A glutamate with alanines on both sides of it along its helix sat at the heart of the site on Group 1 truncated hemoglobin from Actinomycetes, the target of this 124-residue nanobody (VHH). Nothing was measured experimentally: all structures and binding effects were computed predictions.

Target sequence: MDPTLYDALGGREAIGAAVDGLYGRLLTDPETGPVFEGIDMPRLRNHMISFLAAALGSDLVYAGRDMGDAHAGLHITDRMFDRTAAHLEAVLAQLSVPEALVERVLITIAPLRAAIVHGNALV

Starting nanobody: EVQLVESGGGLVQPGGSLRLSCAASGFTFSNSPMSWVRQAPGKGLEWIGRINVDGSTDYNPSLESLVTISRDNSKNTLYLQMNSLRAEDTATYYCARNPRLSTDPSDMSFFRVWGQGTTVTVSS

Computed backbone of the complex, before any changes:
């Protein structure tokens, strides 16, 4: 059995490091930073760690509706999704994640665009 | 180590043609969208075009009739064919990796990896 992407990345500790790096970049990006104004960032961090851990498990089929519901009030655009994905790609590279694993992560999250960006487009 | 190395630049007469190459290493080339970008002396960067993983291309509309981007995944090489060259095409030409998930191929602020560039001079 092949390891999950979660296991291959180094489990909870590695996911935590990636999430910390991701939010650091998102908060300082003038196009994404305003989305997080007034947000309980420690709580969001813990939810994102749990979310990514589940999404990167090898046998999860992620329900796009649940992801869309979680983001419906944020008005996430294709550009904001692109910037978030680019920040995640950069963080994983900065953490020295092998390029093949970075690519697998990006392929895994790519389907979430439709649910996150268009929120209600799939209904 | 991820590397991009451009080659094929040089001096060419107006009206001439040139093919630039970009050798890629350290990543799965066939799974990466790739762009060509140029910078004329004293000017900003100008995006030329992108070739996607499926071989489809997007071009800067102002250059579309003058350039052709292709890739050879068996050789990990990106190509830029330029025809009918003019003095204003004098520039340093770079290849770059686009972010995998970008829907705007011309937003160069997201490009992860850049080559060192190869210089093309179009002069009589």
């Amino acid at each position: 059995m092949d390891p999950t992407l979660y296991d291959a990345l180094g489990g909870r500790e590695a996911i935590g490091a990636a999430v910390d790096g991701l939010y650091g970049r998102l908060l300082t990006d003038p196009e994404t930073g305003p989305v997080f104004e007034g947000i309980d960032m420690p709580r969001l961090r813990n939810h994102m760690i749990s979310f990514l851990a589940a999404a990167l498990g090898s046998d999860l089929v992620y329900a796009g509706r649940d992801m869309g519901d979680a983001h419906a009030g944020l008005h996430i655009t294709d550009r904001m999704f692109d910037r978030t994905a680019a920040h995640l790609e950069a963080v994983l590279a900065q953490l020295s994640v092998p390029e093949a694993l970075v690519e697998r992560v990006l392929i895994t999250i790519a389907p979430l665009r439709a649910a996150i960006v268009h929120g209600n487009a799939l209904v | 180590e991820v590397q991009l190395v451009e080659s094929g630049g040089g001096l060419v007469q107006p009206g001439g043609s040139l093919r630039l190459s970009c050798a890629a290493s350290g990543f799965t080339f066939s799974n990466s969208p790739m762009s060509w970008v140029r910078q004329a002396p004293g000017k900003g960067l100008e995006w030329i075009g992108r070739i996607n993983v499926d071989g489809s291309t997007d071009y800067n509309p102002s250059l579309e009739s003058l350039v052709t981007i292709s890739r050879d995944n068996s050789k990990n090489t990106l190509y830029l064919q330029m025809n009918s060259l003019r003095a204003e095409d004098t520039a340093t030409y770079y290849c770059a990796r686009n972010p995998r998930l970008s829907t705007d191929p011309s937003d160069m602020s997201f490009f992860r990896v850049w080559g060192q560039g190869t210089t093309v001079t179009v002069s009589s």

Residues were numbered sequentially along each chain, without an antibody scheme. That glutamate, target E89, initially formed a salt bridge with R112 in the binder's CDR3. From the same loop, R97, R100 and D107 paired with target E99, E103 and R79, respectively, while L101 and F110 supplied nonpolar packing. Each round was built on and compared with the parent sequence, meaning the best design up to that point.

In round 1, the CDR3 swaps S102R and R112K gave a predicted loss. Binder S102 had only grazed target D82, whereas R112 had held target E89. The variant could not be placed reliably, and neither swap could be blamed alone.

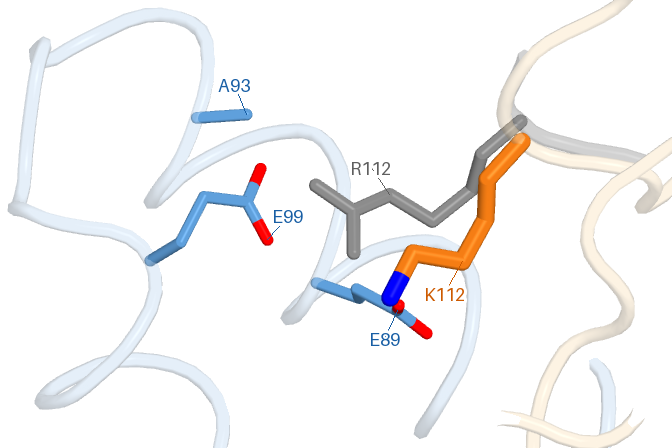
R112K, overlaid on the parent's pose, with the old side chain gray, the new one orange and target E89, A93 and E99 blue. Throughout, dashed lines are the polar contacts of just the one model drawn; the text goes by what most predictions agree on, which may be fewer bonds.

Round 2 combined R97Q and L101W in CDR3 and was predicted to be deleterious. Binder R97 had paired with target E99, and L101 had nestled among target A85, L106, I109 and A110. Lost charge or added bulk might have been responsible, but no dependable pose emerged.

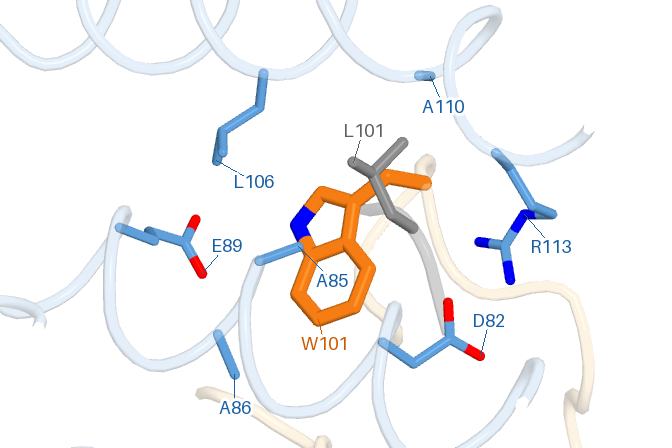
L101W with target A85, L106, A110 and their neighbours.

R112N, in round 3, was predicted to be neutral and was not kept. Asparagine lacks the charge for a salt bridge to target E89, and the variant's placement was uncertain, so the contacts did not explain this tolerance.

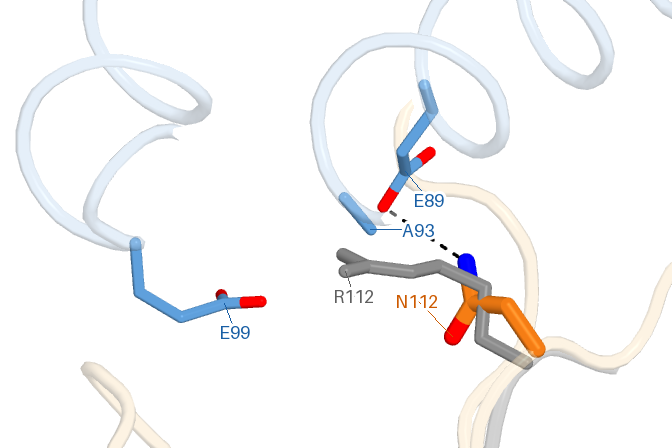
R112N with target E89, A93 and E99.

Round 4 tried R112Y, a predicted loss, again without a trustworthy pose. Since asparagine had been tolerated, removing the charge opposite target E89 could not be the whole reason; the bulky ring may have fitted poorly.

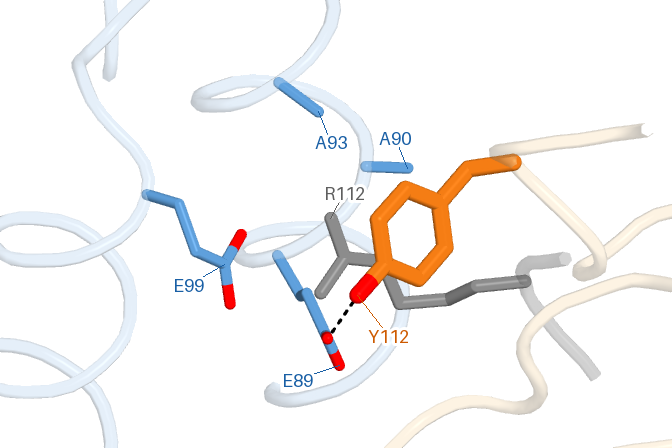
R112Y with target E89, A90, A93 and E99.

In round 5, R100I in CDR3 brought a large predicted gain. The arginine had formed a salt bridge with target E103 and rested against L106. Isoleucine packed against target E89, E103 and L106, and its backbone hydrogen-bonded to E89. A compact hydrophobic side chain probably seated the loop better against the leucine and the glutamates' carbon stems, outweighing the lost bridge. This variant became the parent sequence.

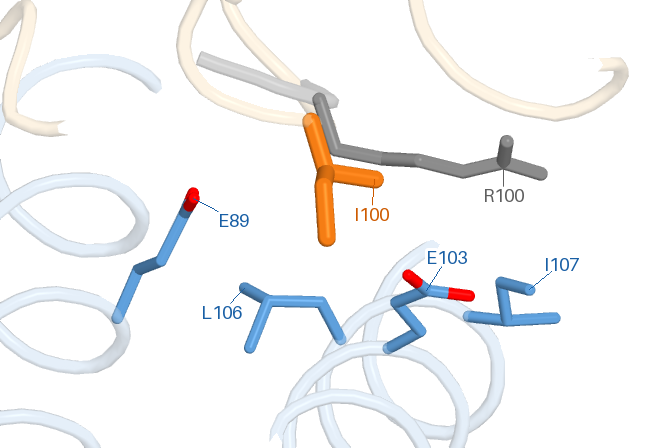
R100I with target E89, E103, L106 and I107.

Round 6 paired R97G with D107T in CDR3, for a large predicted loss. In the new parent, binder R97 had bridged to target E89, E99 and E103, and binder D107 to target R83. Neither replacement held a stable contact, and the nanobody adopted a different pose, suggesting that one or both charges had helped orient it.

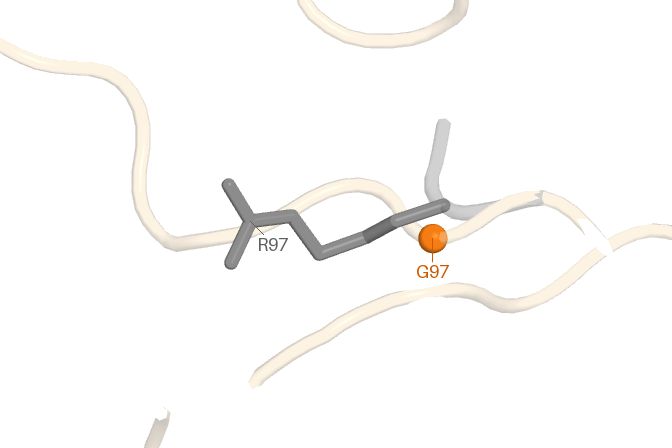
R97G, with the old binder overlaid on the new pose and no target residue near enough to draw.

The CDR3 swaps of round 7, L101E and S102R, were predicted to be strongly deleterious. Binder L101 had occupied the nonpolar patch around target L106, while S102 had just brushed target D82. Burying a carboxylate in that patch would probably be costly, although two swaps and an unresolved pose left the cause open.

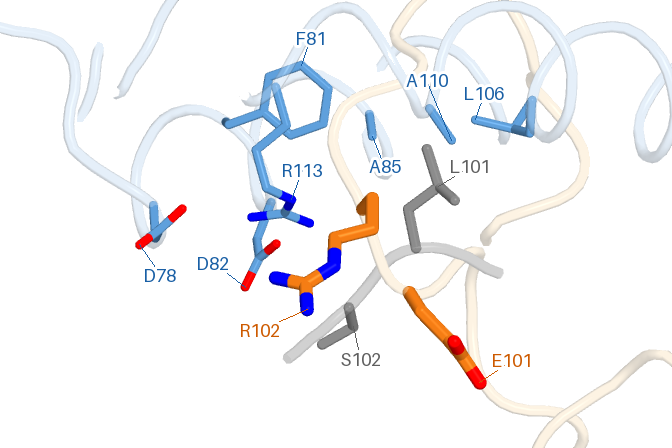
L101E and S102R, overlaid on the parent's pose, with target residues including D82, A85, L106 and R113.

Round 8 introduced G26Y in CDR1 and was predicted to be neutral. Glycine had made only glancing contact with target E99, and tyrosine found no lasting partner. The parent sequence stayed as it was.

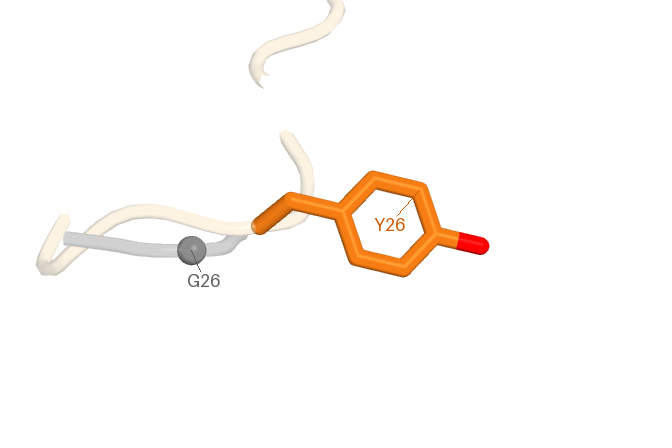
G26Y, with no target residue close enough to draw.

T28Y in CDR1 and L101W in CDR3 produced a large predicted loss in round 9. Binder T28 had hydrogen-bonded to target E103 through both backbone and side chain, and L101 had filled the nonpolar patch. No reliable pose was found. Both designs containing W101 had thus fared badly, but each carried another swap.

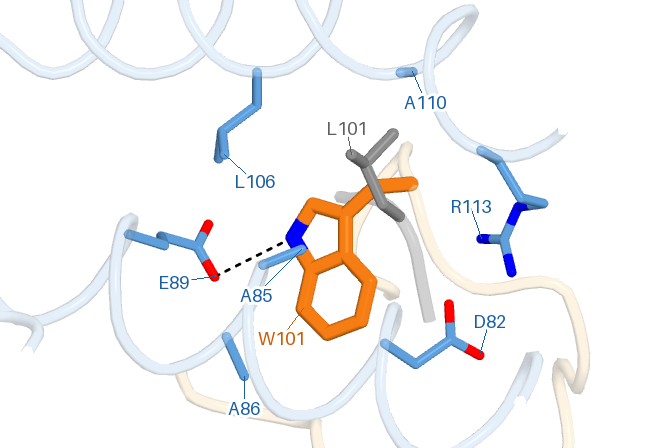
L101W with target residues including A85, E89, L106 and A110.

In round 10, D58N in CDR2 was predicted to be neutral and was not carried forward. Neither side chain engaged the target consistently.

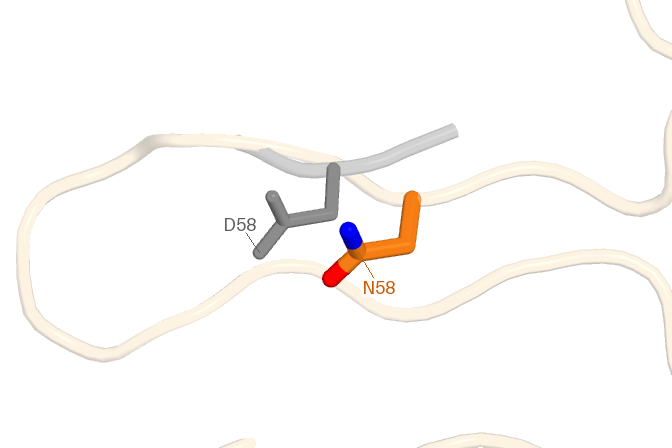
D58N, with no target residue within drawing distance.

Round 11 made the CDR3 swap F110E, a predicted loss. The ring had lain against target R83, A86 and H87; glutamate gave up that packing and came near target D82, where like charges probably repelled. Elsewhere, binder F27 gained packing against target E99, while binder R112 lost its packing against target E89.

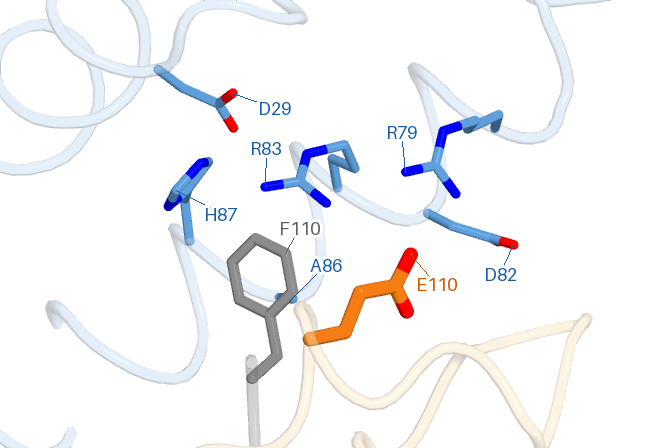
F110E with target D82, R83, A86, H87 and their neighbours.

P99R in CDR3, tried in round 12, was predicted to be strongly deleterious. Binder P99 had sat against target A86, and the variant had no well-defined pose. Proline may have held the loop in shape at a spot too tight for arginine.

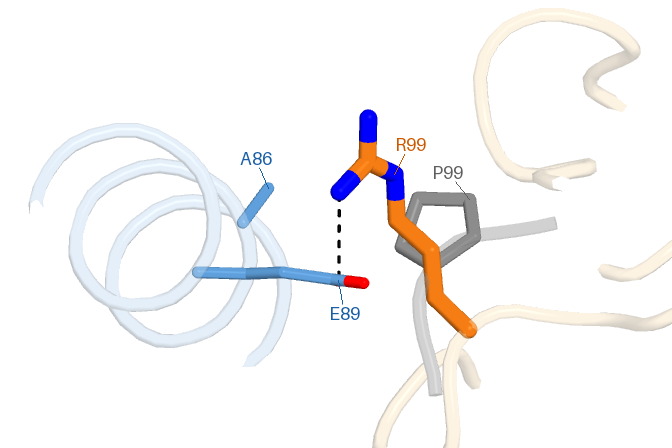
P99R with target A86 and E89.

Round 13 tested L101Y and gave a predicted loss. Tyrosine kept leucine's contacts with target A85 and L106 and the backbone hydrogen bond to target R113. It traded target I109 and A110 for D82, A86 and E89, hydrogen-bonding to the last. Binder I100 gained target I107 but lost E89 and E103, and binder F110 added target R79 and D82. The larger side chain apparently disturbed the loop's seating more than the new contacts could repay.

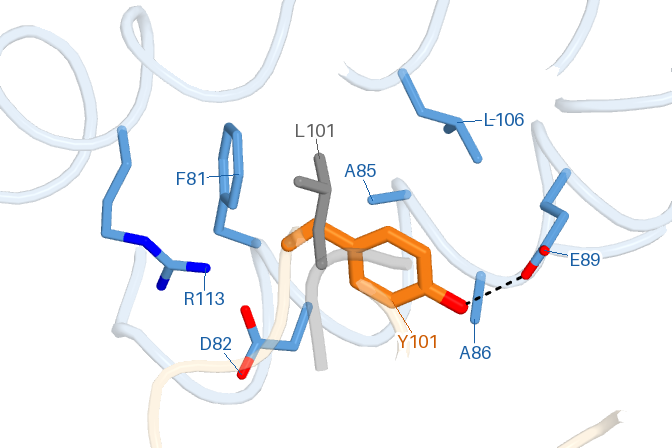
L101Y with target residues including D82, A85, A86, E89 and L106.

On its own in round 14, R112K was predicted to be deleterious. Arginine had packed against target E89 and bridged to both E89 and E99, whereas lysine held no persistent contact. Binder V2 also lost target E99, although binder N31 gained a hydrogen bond to target E103. Positive charge alone seemed insufficient in this parent, perhaps because arginine's broad tip spanned two carboxylates better. The neutral asparagine result had come before that double bridge existed.

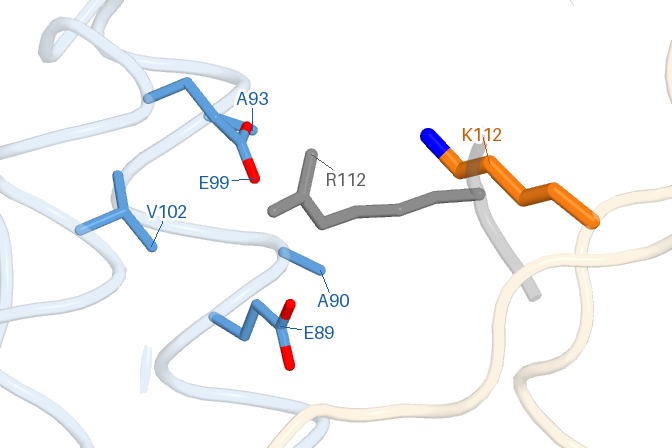
R112K with target E89, A90, A93, E99 and V102.

In round 15, T28D and F110D together gave a large predicted loss. Binder T28 had bonded to target E103, and F110 had covered target R83, A86 and H87. The aspartates might have been repelled by target E103 and D82, but there was no credible pose to check, and their effects could not be separated.

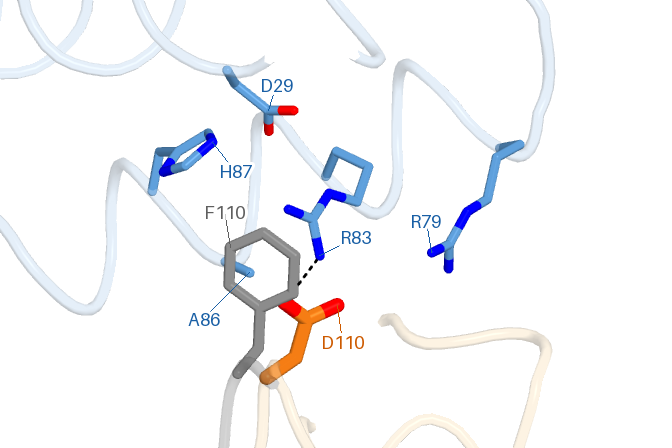
F110D with target D29, R79, R83, A86 and H87.

Round 16 joined G26Y with F110L and was predicted to be beneficial. Binder Y26, like glycine, only skimmed target E99, while L110 kept the packing against target R83 and A86 but let go of H87. Because G26Y alone had been neutral in the same parent, F110L was the likelier source of the gain, though the contacts did not show why. Both swaps entered the parent sequence.

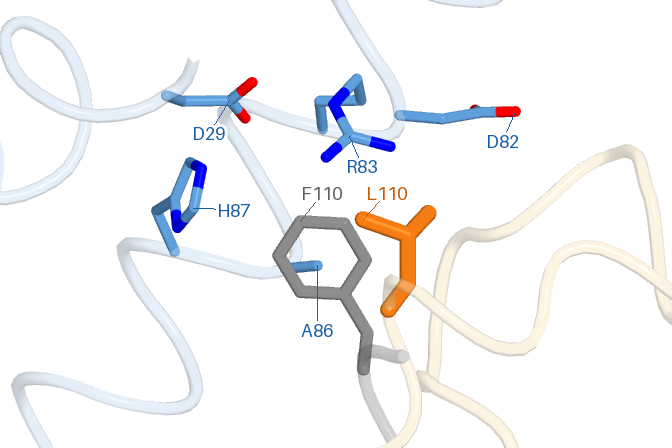
F110L with target D29, D82, R83, A86 and H87.

In round 17, D58N in CDR2 and F111I in CDR3 yielded a predicted gain, and both were kept. Neither position had a sustained target contact before or after. Elsewhere, target E103 gained hydrogen bonds from binder T28 and a salt bridge from binder R97, while binder R112 lost its bridge to target E99. The effect was presumably indirect, perhaps through loop shape. D58N had been neutral in an earlier parent, but F111I was never tried alone, so the credit remained uncertain.

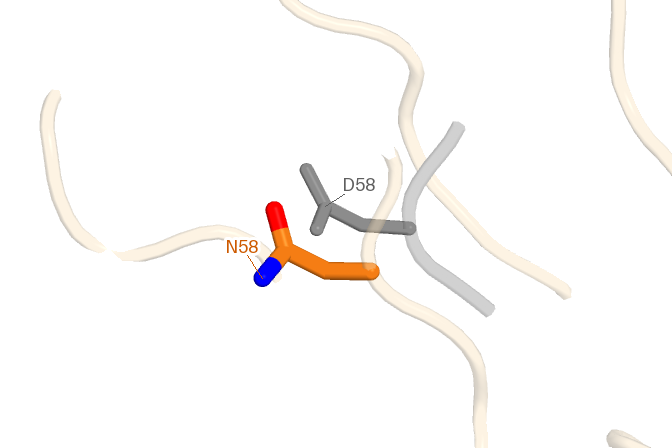
D58N, with no target residue near enough to appear.

The round 17 design was the best overall, carrying G26Y, D58N, R100I, F110L and F111I. It represented a large predicted gain over the start, with moderate confidence in its modelled interface.

Final nanobody: EVQLVESGGGLVQPGGSLRLSCAASYFTFSNSPMSWVRQAPGKGLEWIGRINVDGSTNYNPSLESLVTISRDNSKNTLYLQMNSLRAEDTATYYCARNPILSTDPSDMSLIRVWGQGTTVTVSS

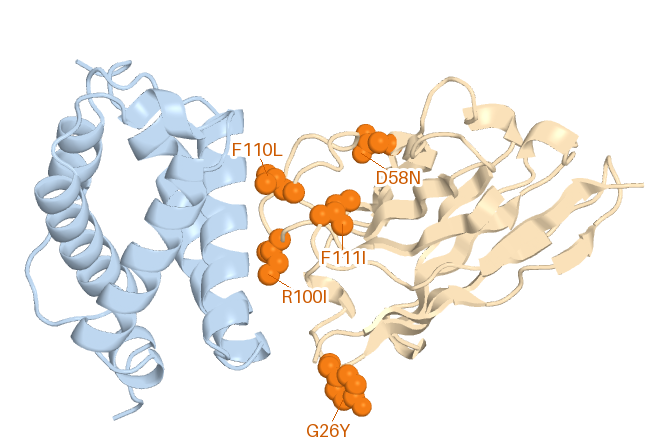
The whole final complex, with the target pale blue, the binder pale orange and side chains that differ from the start as orange spheres.

Overall, the predictions favored a CDR3 with a compact nonpolar centre: binder P99 against target A86, I100 against target E89, E103 and L106, L101 against target A85, L106 and A110, and L110 against target R83 and A86. Around it, the favored design kept complementary polar groups. Binder R97, R112 and T28 met the target's acidic E89, E99 and E103, binder D104 and D107 met its basic patch of R79 and R83, and binder T103 hydrogen-bonded to target D82.

The predictions argued against glutamate at binder position 110, tyrosine at 101, arginine at 99, and lysine or tyrosine at 112. On the weaker evidence of paired swaps, they also disfavored tryptophan or glutamate at 101, aspartates at 28 and 110, and removing the charges at 97 and 107 together. Where the binder met the target's alanines and leucine, they favored medium-sized aliphatic side chains, even at the cost of a salt bridge.